Tuning a minibinder against bacterial lumazine synthase

The most distinctive residue at this site is a phenylalanine that projects from a target helix, with charged side chains close by. The target is bacterial 6,7-dimethyl-8-ribityllumazine synthase, an enzyme of riboflavin biosynthesis. All structures and effects on binding here come from computation, not from experiment.

Target sequence: MAKVLQGRPRGEGVRVGIACARFNEFITKELLRGCVDELERHGVLPEAITVAWVPGSWELPLVCERLAASEAIDAVIALGCVIRGATAHFDYVAGEAAKGVAAASARTGKPVIFGVLTTDTIEQAVERAGTKAGNKGRDAAVAALEMVDLLEDLPE

Starting binder, 92 residues: SEEERTRELIEEGKMRAAFFRLAVERLRALYEGSVGDKELHKFYRRALELLKEEIEYYKEFVKRELDEEDEEVKEILRKLQELIEAIKEIIS

In silico complex, binder last:
Amino acid sequence: MAKVLQGRPRGEGVRVGIACARFNEFITKELLRGCVDELERHGVLPEAITVAWVPGSWELPLVCERLAASEAIDAVIALGCVIRGATAHFDYVAGEAAKGVAAASARTGKPVIFGVLTTDTIEQAVERAGTKAGNKGRDAAVAALEMVDLLEDLPE
Amino acid sequence: SEEERTRELIEEGKMRAAFFRLAVERLRALYEGSVGDKELHKFYRRALELLKEEIEYYKEFVKRELDEEDEEVKEILRKLQELIEAIKEIIS
């Protein structure tokens, strides 16, 4: 019978770093609110959460890697919002942020969760920031905790 | 160059002002359409307040990085100020 490994989103004893982009703060502040609330609901202590604000999603990879490299941090969550028309470089910013966050995770061997909304409209972003389509920040929190738990069980 | 950077910032400012205008229009409609849903109404009010703060921050960025005597910069600043006042009216 196959050995099946699956993490549970347990926050007790977990230390989380969050890099949150200020660009489109009217969305990202709500992502952060949901993210922090969800972490705490799963047992992460408030003092175990570190939040770093960055100017925009372009700056997320650098801060995420620095947080993930720290021996004081078990998982990192990148929060941001890129809306078409809000910047001249929408596709480029979103793609480079995603690539850089994934690379930070691979290089550090820790979960670095991409909790960045990339949408065509403001309504789409609002819907996924705590109204009718959930909150991507909450989803990112659950994913981070699940990955921490999974990695503890993976063979080295 | 410094001149090329300045031109890029002015063009970005025009795009940002247009985006902020769209955001104010969309959030106004959502806010006014949510009067029957207390929690949703509070959400949109908070979003408008944050958008106003973001516009204020960007306006100060423009004043720091660009020449306020430039006619295109004056127009950007005028548009940003109008949006700040519009939000104040919406949530007053």

That phenylalanine is target Phe26, and the binder meets the surface around it with helices 1 and 2. Each design edits the baseline, meaning the best binder so far, and is compared with it.

Design 1. A23L/R46F changes binder Ala23, which grazes target Ile122, and Arg46, which forms a salt bridge with target Glu30 and lies against Arg33. Predicted affinity falls sharply. The model cannot place this binder reliably, so the lost charge pair and crowding at position 23 are both only suspects.

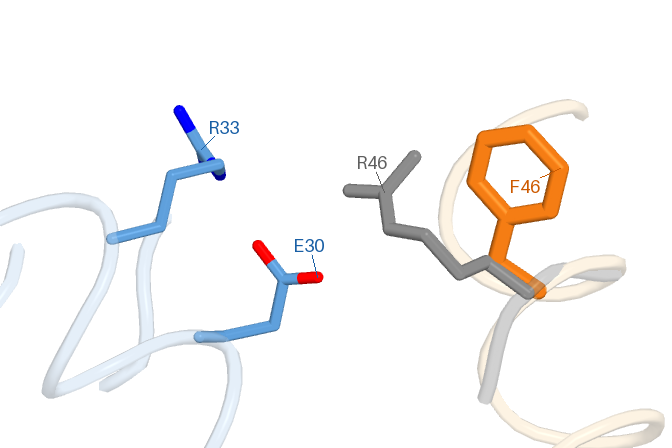
R46F beside target Glu30 and Arg33, with the old side chain gray, the new one orange and target residues blue. Here and below, any dashes link polar atoms that lie close in one sampled model; some don't hold up in repeat predictions, and the text doesn't count them.

Design 2. R16K replaces a helix 1 arginine that rests on target Phe23 and hydrogen-bonds to the backbone of Ala86. The edit is expected to hurt. Lysine keeps the charge and the Phe23 contact but loses the hydrogen bond, suggesting that arginine's reach and donor geometry matter here.

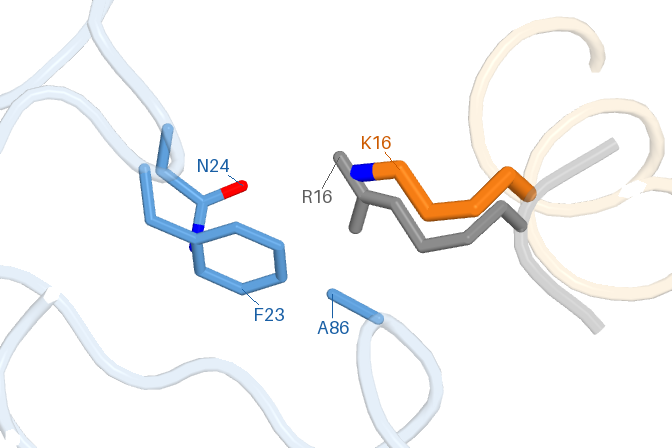
R16K with target Phe23, Asn24 and Ala86.

Design 3. R26K/Y44F alters binder Arg26, salt-bridged to target Glu123, and Tyr44, which sits against target Val126. The pair ranks better and becomes the baseline. Both new residues keep those interactions, while binder Phe43 loses its contact with Val126. The contacts do not explain the gain, and neither edit can claim it alone.

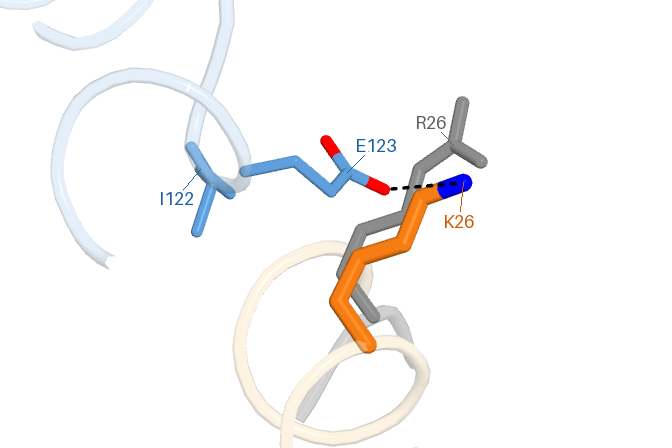
R26K near target Ile122 and Glu123.

Design 4. F44Y/R46K restores tyrosine where binder Phe44 meets target Val126, and shortens the arginine that pairs with target Glu30. This is predicted to weaken binding. Tyr44 only brushes target Val126 and Thr131, and Lys46 skims Glu30 and Arg33 without a salt bridge. The missing bridge is a plausible cause, though its effect is not isolated.

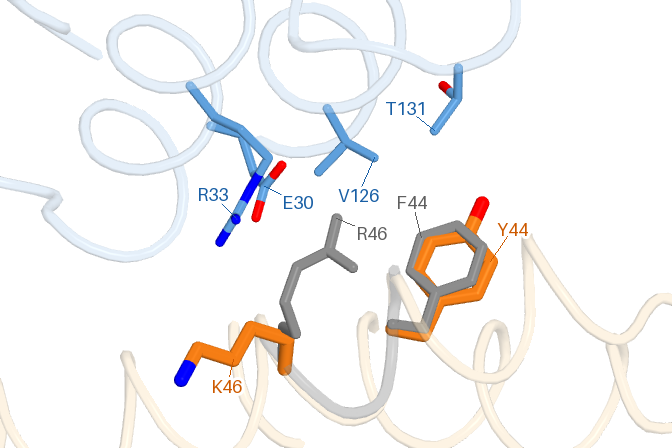
F44Y/R46K with target Glu30, Arg33, Val126 and Thr131.

Design 5. K26L/R46L puts leucine in place of binder Lys26 and Arg46, the partners of target Glu123 and Glu30. The design ranks far worse, and no dependable complex emerges. Leucine cannot pair with a carboxylate, so the binder probably loses an electrostatic anchor on each helix.

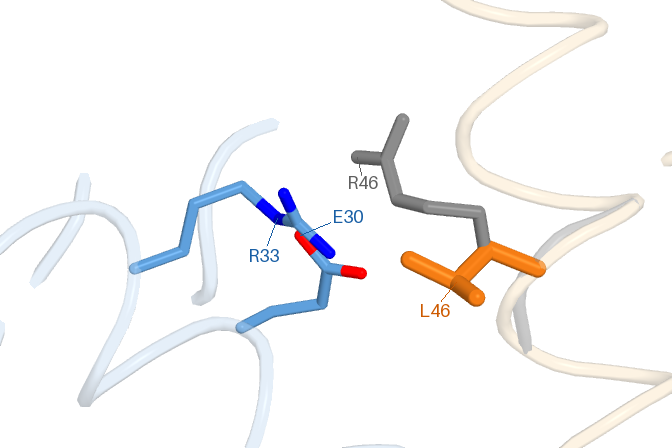
R46L overlaid on the baseline pose, beside target Glu30 and Arg33.

Design 6. L22K/A47L changes binder Leu22, which leans on target Ile122, and Ala47, which just reaches target Phe26. Predicted affinity rises, and both edits are carried forward. Lys22 hardly meets Ile122, but Leu47 settles against target Glu30 and Val126. Binder Glu54 also gains packing with target Glu25 and a hydrogen bond to the Phe26 backbone. Leucine likely fills space that alanine leaves empty, although neither edit is tested alone.

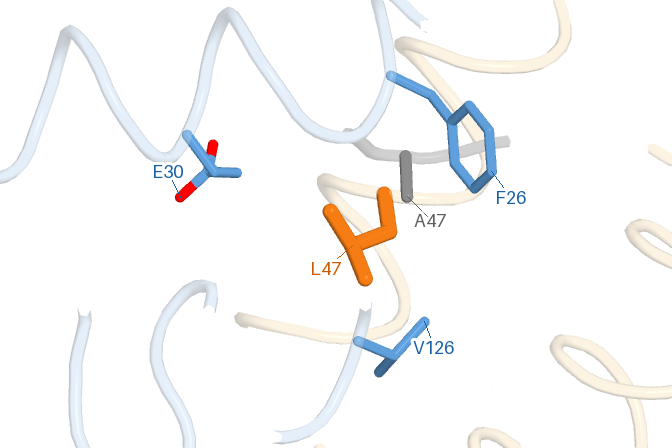
A47L among target Phe26, Glu30 and Val126.

Design 7. K22E reverses the charge of binder Lys22, which lightly touches target Ile122. Predicted affinity is essentially unchanged, so the baseline stays. Glu22 sits more closely against Ile122 to no evident benefit, suggesting that the sign of the charge matters little here.

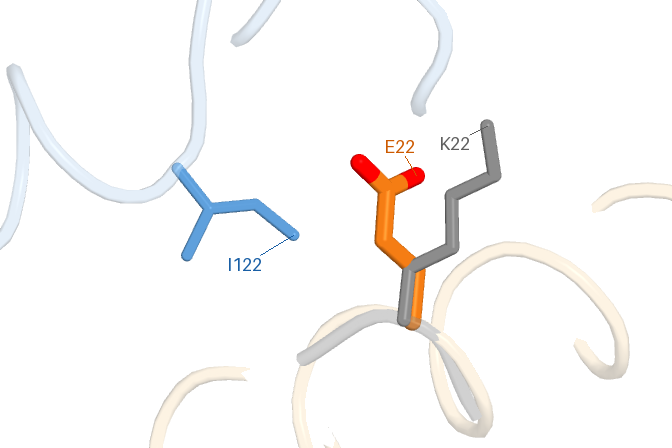
K22E next to target Ile122.

Design 8. K22R swaps the same lysine, at the edge of target Ile122, for a longer cation. The design ranks about the same and is not kept. Arg22 makes only glancing contact with target Gly85 and Ile122, as would fit a tolerant position on the rim.

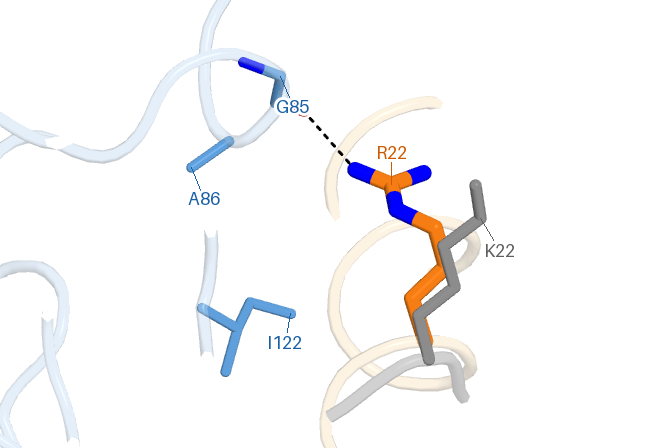
K22R with target Gly85, Ala86 and Ile122.

Design 9. L47N/Y57A replaces binder Leu47, seated against target Glu30 and Val126, and Tyr57, which grazes target Arg22. The pair is expected to reduce affinity. Asn47 only skims target Phe26, Glu30 and Val126, and Ala57 has no lasting contact, though binder Phe44 picks up target Thr131. Looser, more polar packing at 47 may be responsible, as may the lost ring at 57.

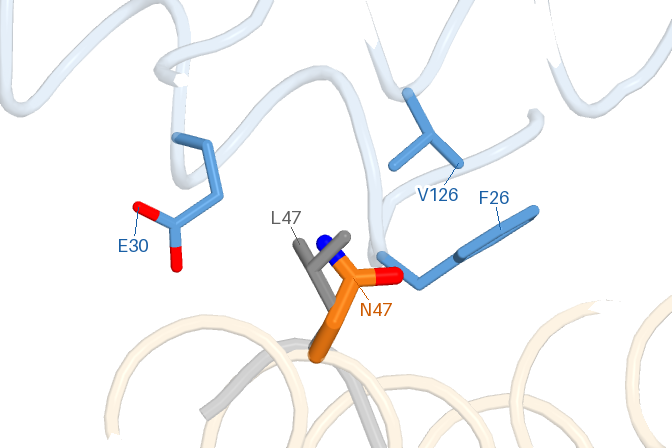
L47N among target Phe26, Glu30 and Val126.

Design 10. L47Y puts an aromatic ring where binder Leu47 meets target Glu30 and Val126. Predicted affinity falls steeply. Tyr47 actually reaches more of the target, contacting Phe26, Ile27, Glu30 and Val126 and hydrogen-bonding to the Ala129 backbone. However, binder Phe43 loses Glu30 and Ala129. The ring appears to displace its neighbor, so one residue's extra contacts can come at the expense of the whole interface.

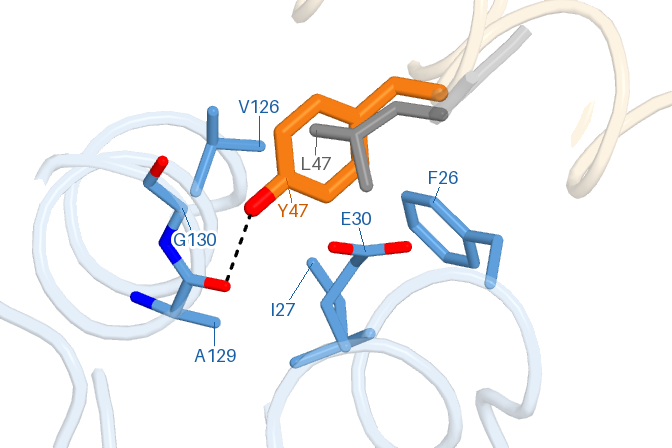
L47Y with target Phe26, Ile27, Glu30, Val126, Ala129 and Gly130.

Design 11. R16M/K22E changes binder Arg16, which engages target Phe23 and the Ala86 backbone, and Lys22, which brushes target Ile122. It ranks worse. Met16 keeps Phe23 without the hydrogen bond, and Glu22 rests on Ile122. Binder Met15 and Phe19 lose target Thr87 and Phe26, respectively. Since K22E alone is neutral, R16M is the likely cause, perhaps because the hydrogen bond steadies helix 1.

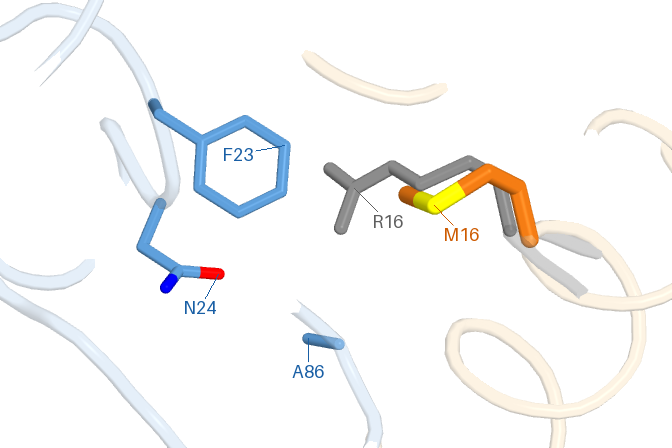
R16M beside target Phe23, Asn24 and Ala86.

Design 12. K26R/E54Q edits binder Lys26, paired with target Glu123, and Glu54, which hydrogen-bonds to the backbone of target Asn24, Glu25 and Phe26. Together they are predicted to weaken binding. Arg26 keeps the salt bridge and binder Lys22 gains packing with target Ile122, but Gln54 loses the Asn24 bond. A carboxylate probably suits the backbone NH groups at the start of this target helix better than an amide, though K26R may share the blame.

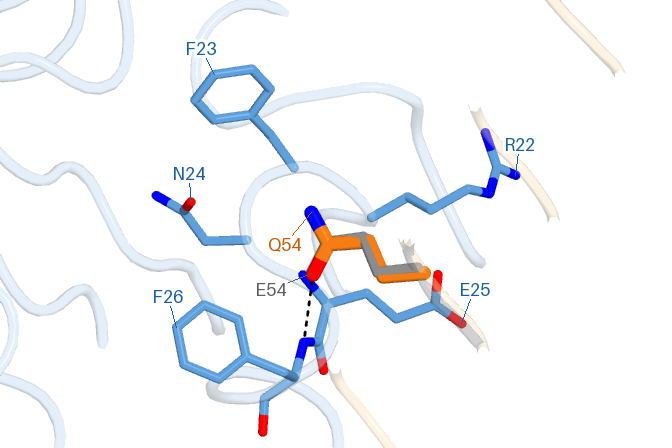
E54Q along the target stretch from Arg22 to Phe26.

Design 13. R16A/L50M replaces binder Arg16, the partner of target Phe23 and Ala86, and Leu50, which lies across target Phe26, Lys29 and Glu30. This is expected to hurt badly. Ala16 makes no sustained contact, Met50 keeps only Phe26 and Lys29, and binder Phe19 loses Phe26. Giving up both packing and hydrogen bonding at 16 would fit the milder losses with lysine and methionine, but Met50 may contribute.

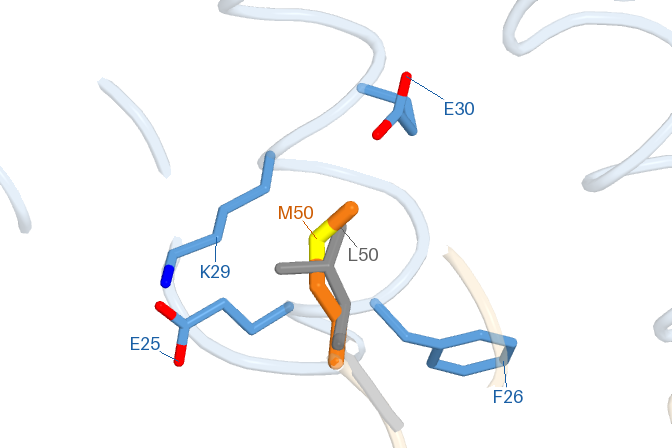
L50M with target Glu25, Phe26, Lys29 and Glu30.

Design 14. L27G/E54Q changes binder Leu27, which presses on target Phe26, and Glu54, bonded to the target backbone from Asn24 to Phe26. The design ranks far worse. Gly27 has no stable contact, and Gln54 keeps its packing but bonds only to Phe26. Contacts also shift at binder Phe43, Phe44 and Leu47. The drop exceeds that of design 12, which shares E54Q, hinting that glycine leaves a cavity or loosens the helix.

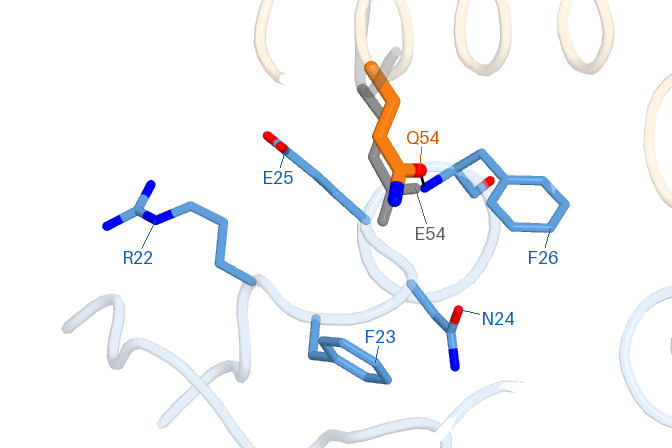
E54Q near target Arg22, Phe23, Asn24, Glu25 and Phe26.

Design 15. L27K introduces a charge where binder Leu27 meets the ring of target Phe26. It is expected to reduce affinity greatly. There is no trustworthy bound structure to inspect, but burying an unpaired charge in a hydrophobic patch is a likely cost.

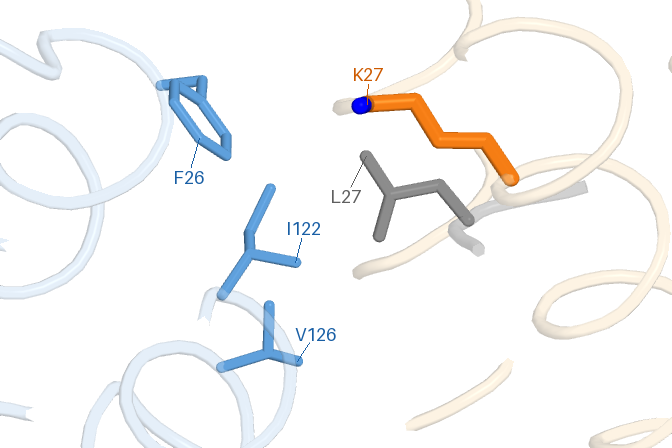
L27K among target Phe26, Ile122 and Val126.

Design 16. K22V/L27M alters binder Lys22, at the fringe of target Ile122, and Leu27, against target Phe26. Predicted affinity falls. Val22 just touches Ile122, Met27 trades Phe26 for a faint contact with target Val126, and binder Phe19 also loses Phe26. Given the tolerance seen at 22, the likelier reading is that position 27 needs leucine's shape as well as its hydrophobicity.

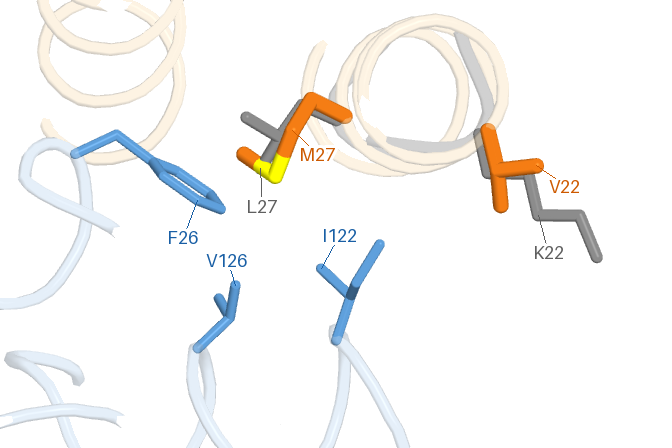
K22V/L27M with target Phe26, Ile122 and Val126.

Design 17. L27Y/L47I replaces binder Leu27, on target Phe26, and Leu47, on target Glu30 and Val126. The pair is predicted to weaken binding severely. The binder's placement is too uncertain to read contacts from. Bulk at 27 or beta branching at 47 could each spoil the fit.

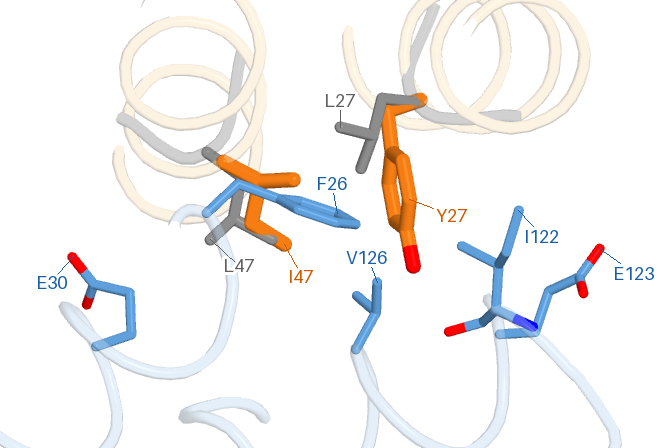
L27Y/L47I overlaid on the baseline pose, with target Phe26, Glu30, Ile122, Glu123 and Val126.

Design 18. L50Q places an amide where binder Leu50 contacts target Phe26, Lys29 and Glu30. The edit is expected to enhance affinity and is kept. Gln50 still lies against Phe26 and Lys29, and it hydrogen-bonds to target Glu30, Arg33 and the Phe26 backbone. Binder Phe44 loses target Val126. Glutamine can both donate and accept hydrogen bonds, which probably suits this patch of mixed charge.

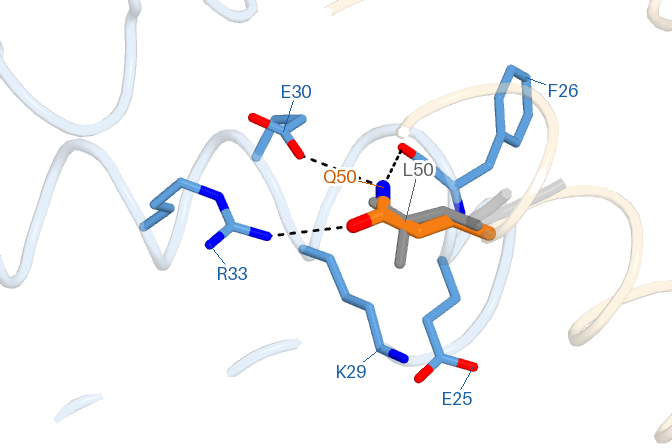
L50Q with target Glu25, Phe26, Lys29, Glu30 and Arg33.

Design 18 is the best overall, carrying L22K/R26K/Y44F/A47L/L50Q. It ranks far better than the starting binder, and its interface is modelled with confidence.

Final binder: SEEERTRELIEEGKMRAAFFRKAVEKLRALYEGSVGDKELHKFFRRLLEQLKEEIEYYKEFVKRELDEEDEEVKEILRKLQELIEAIKEIIS

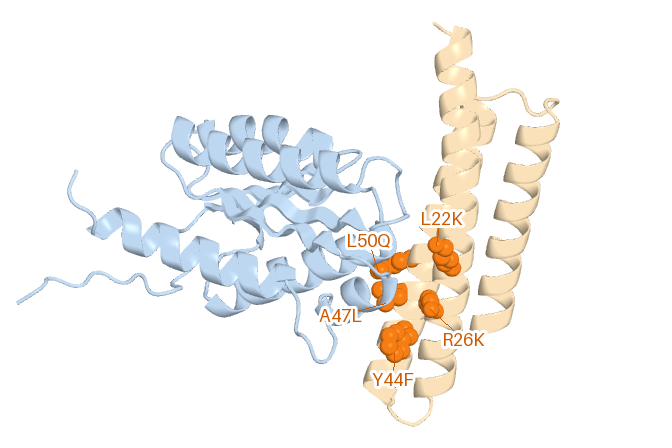
The final complex, with the target pale blue, the binder pale orange and side chains that differ from the start as orange spheres.

Against this target, the predictions favor a closely fitted hydrophobic center. Binder Phe19, Leu27 and Leu51 surround target Phe26, while Leu47 reaches target Glu30 and Val126. Leucine fares best of the residues tried at both 27 and 47. Binder Met15 and Phe43 cover the target loops around Thr87 and Gly130, though neither is tested by an edit.

Around that center, they favor polar groups with specific partners: arginine at binder position 16 for the target's Ala86 backbone, glutamate at 54 for the backbone of Asn24 to Phe26, and glutamine at 50 for Glu30 and Arg33. Binder Lys26, Arg46 and Glu53 form salt bridges with target Glu123, Glu30 and Lys29, respectively. The evidence for 26, 46 and 54 comes only from paired edits, and that for 53 only from the structure. Position 22 accepts either charge.

The predictions disfavor replacing binder Arg16, putting lysine at 27 or tyrosine at 47, and making the salt-bridging positions 26 and 46 hydrophobic. They lean toward side chains that fit the available space and leave their neighbors' contacts intact.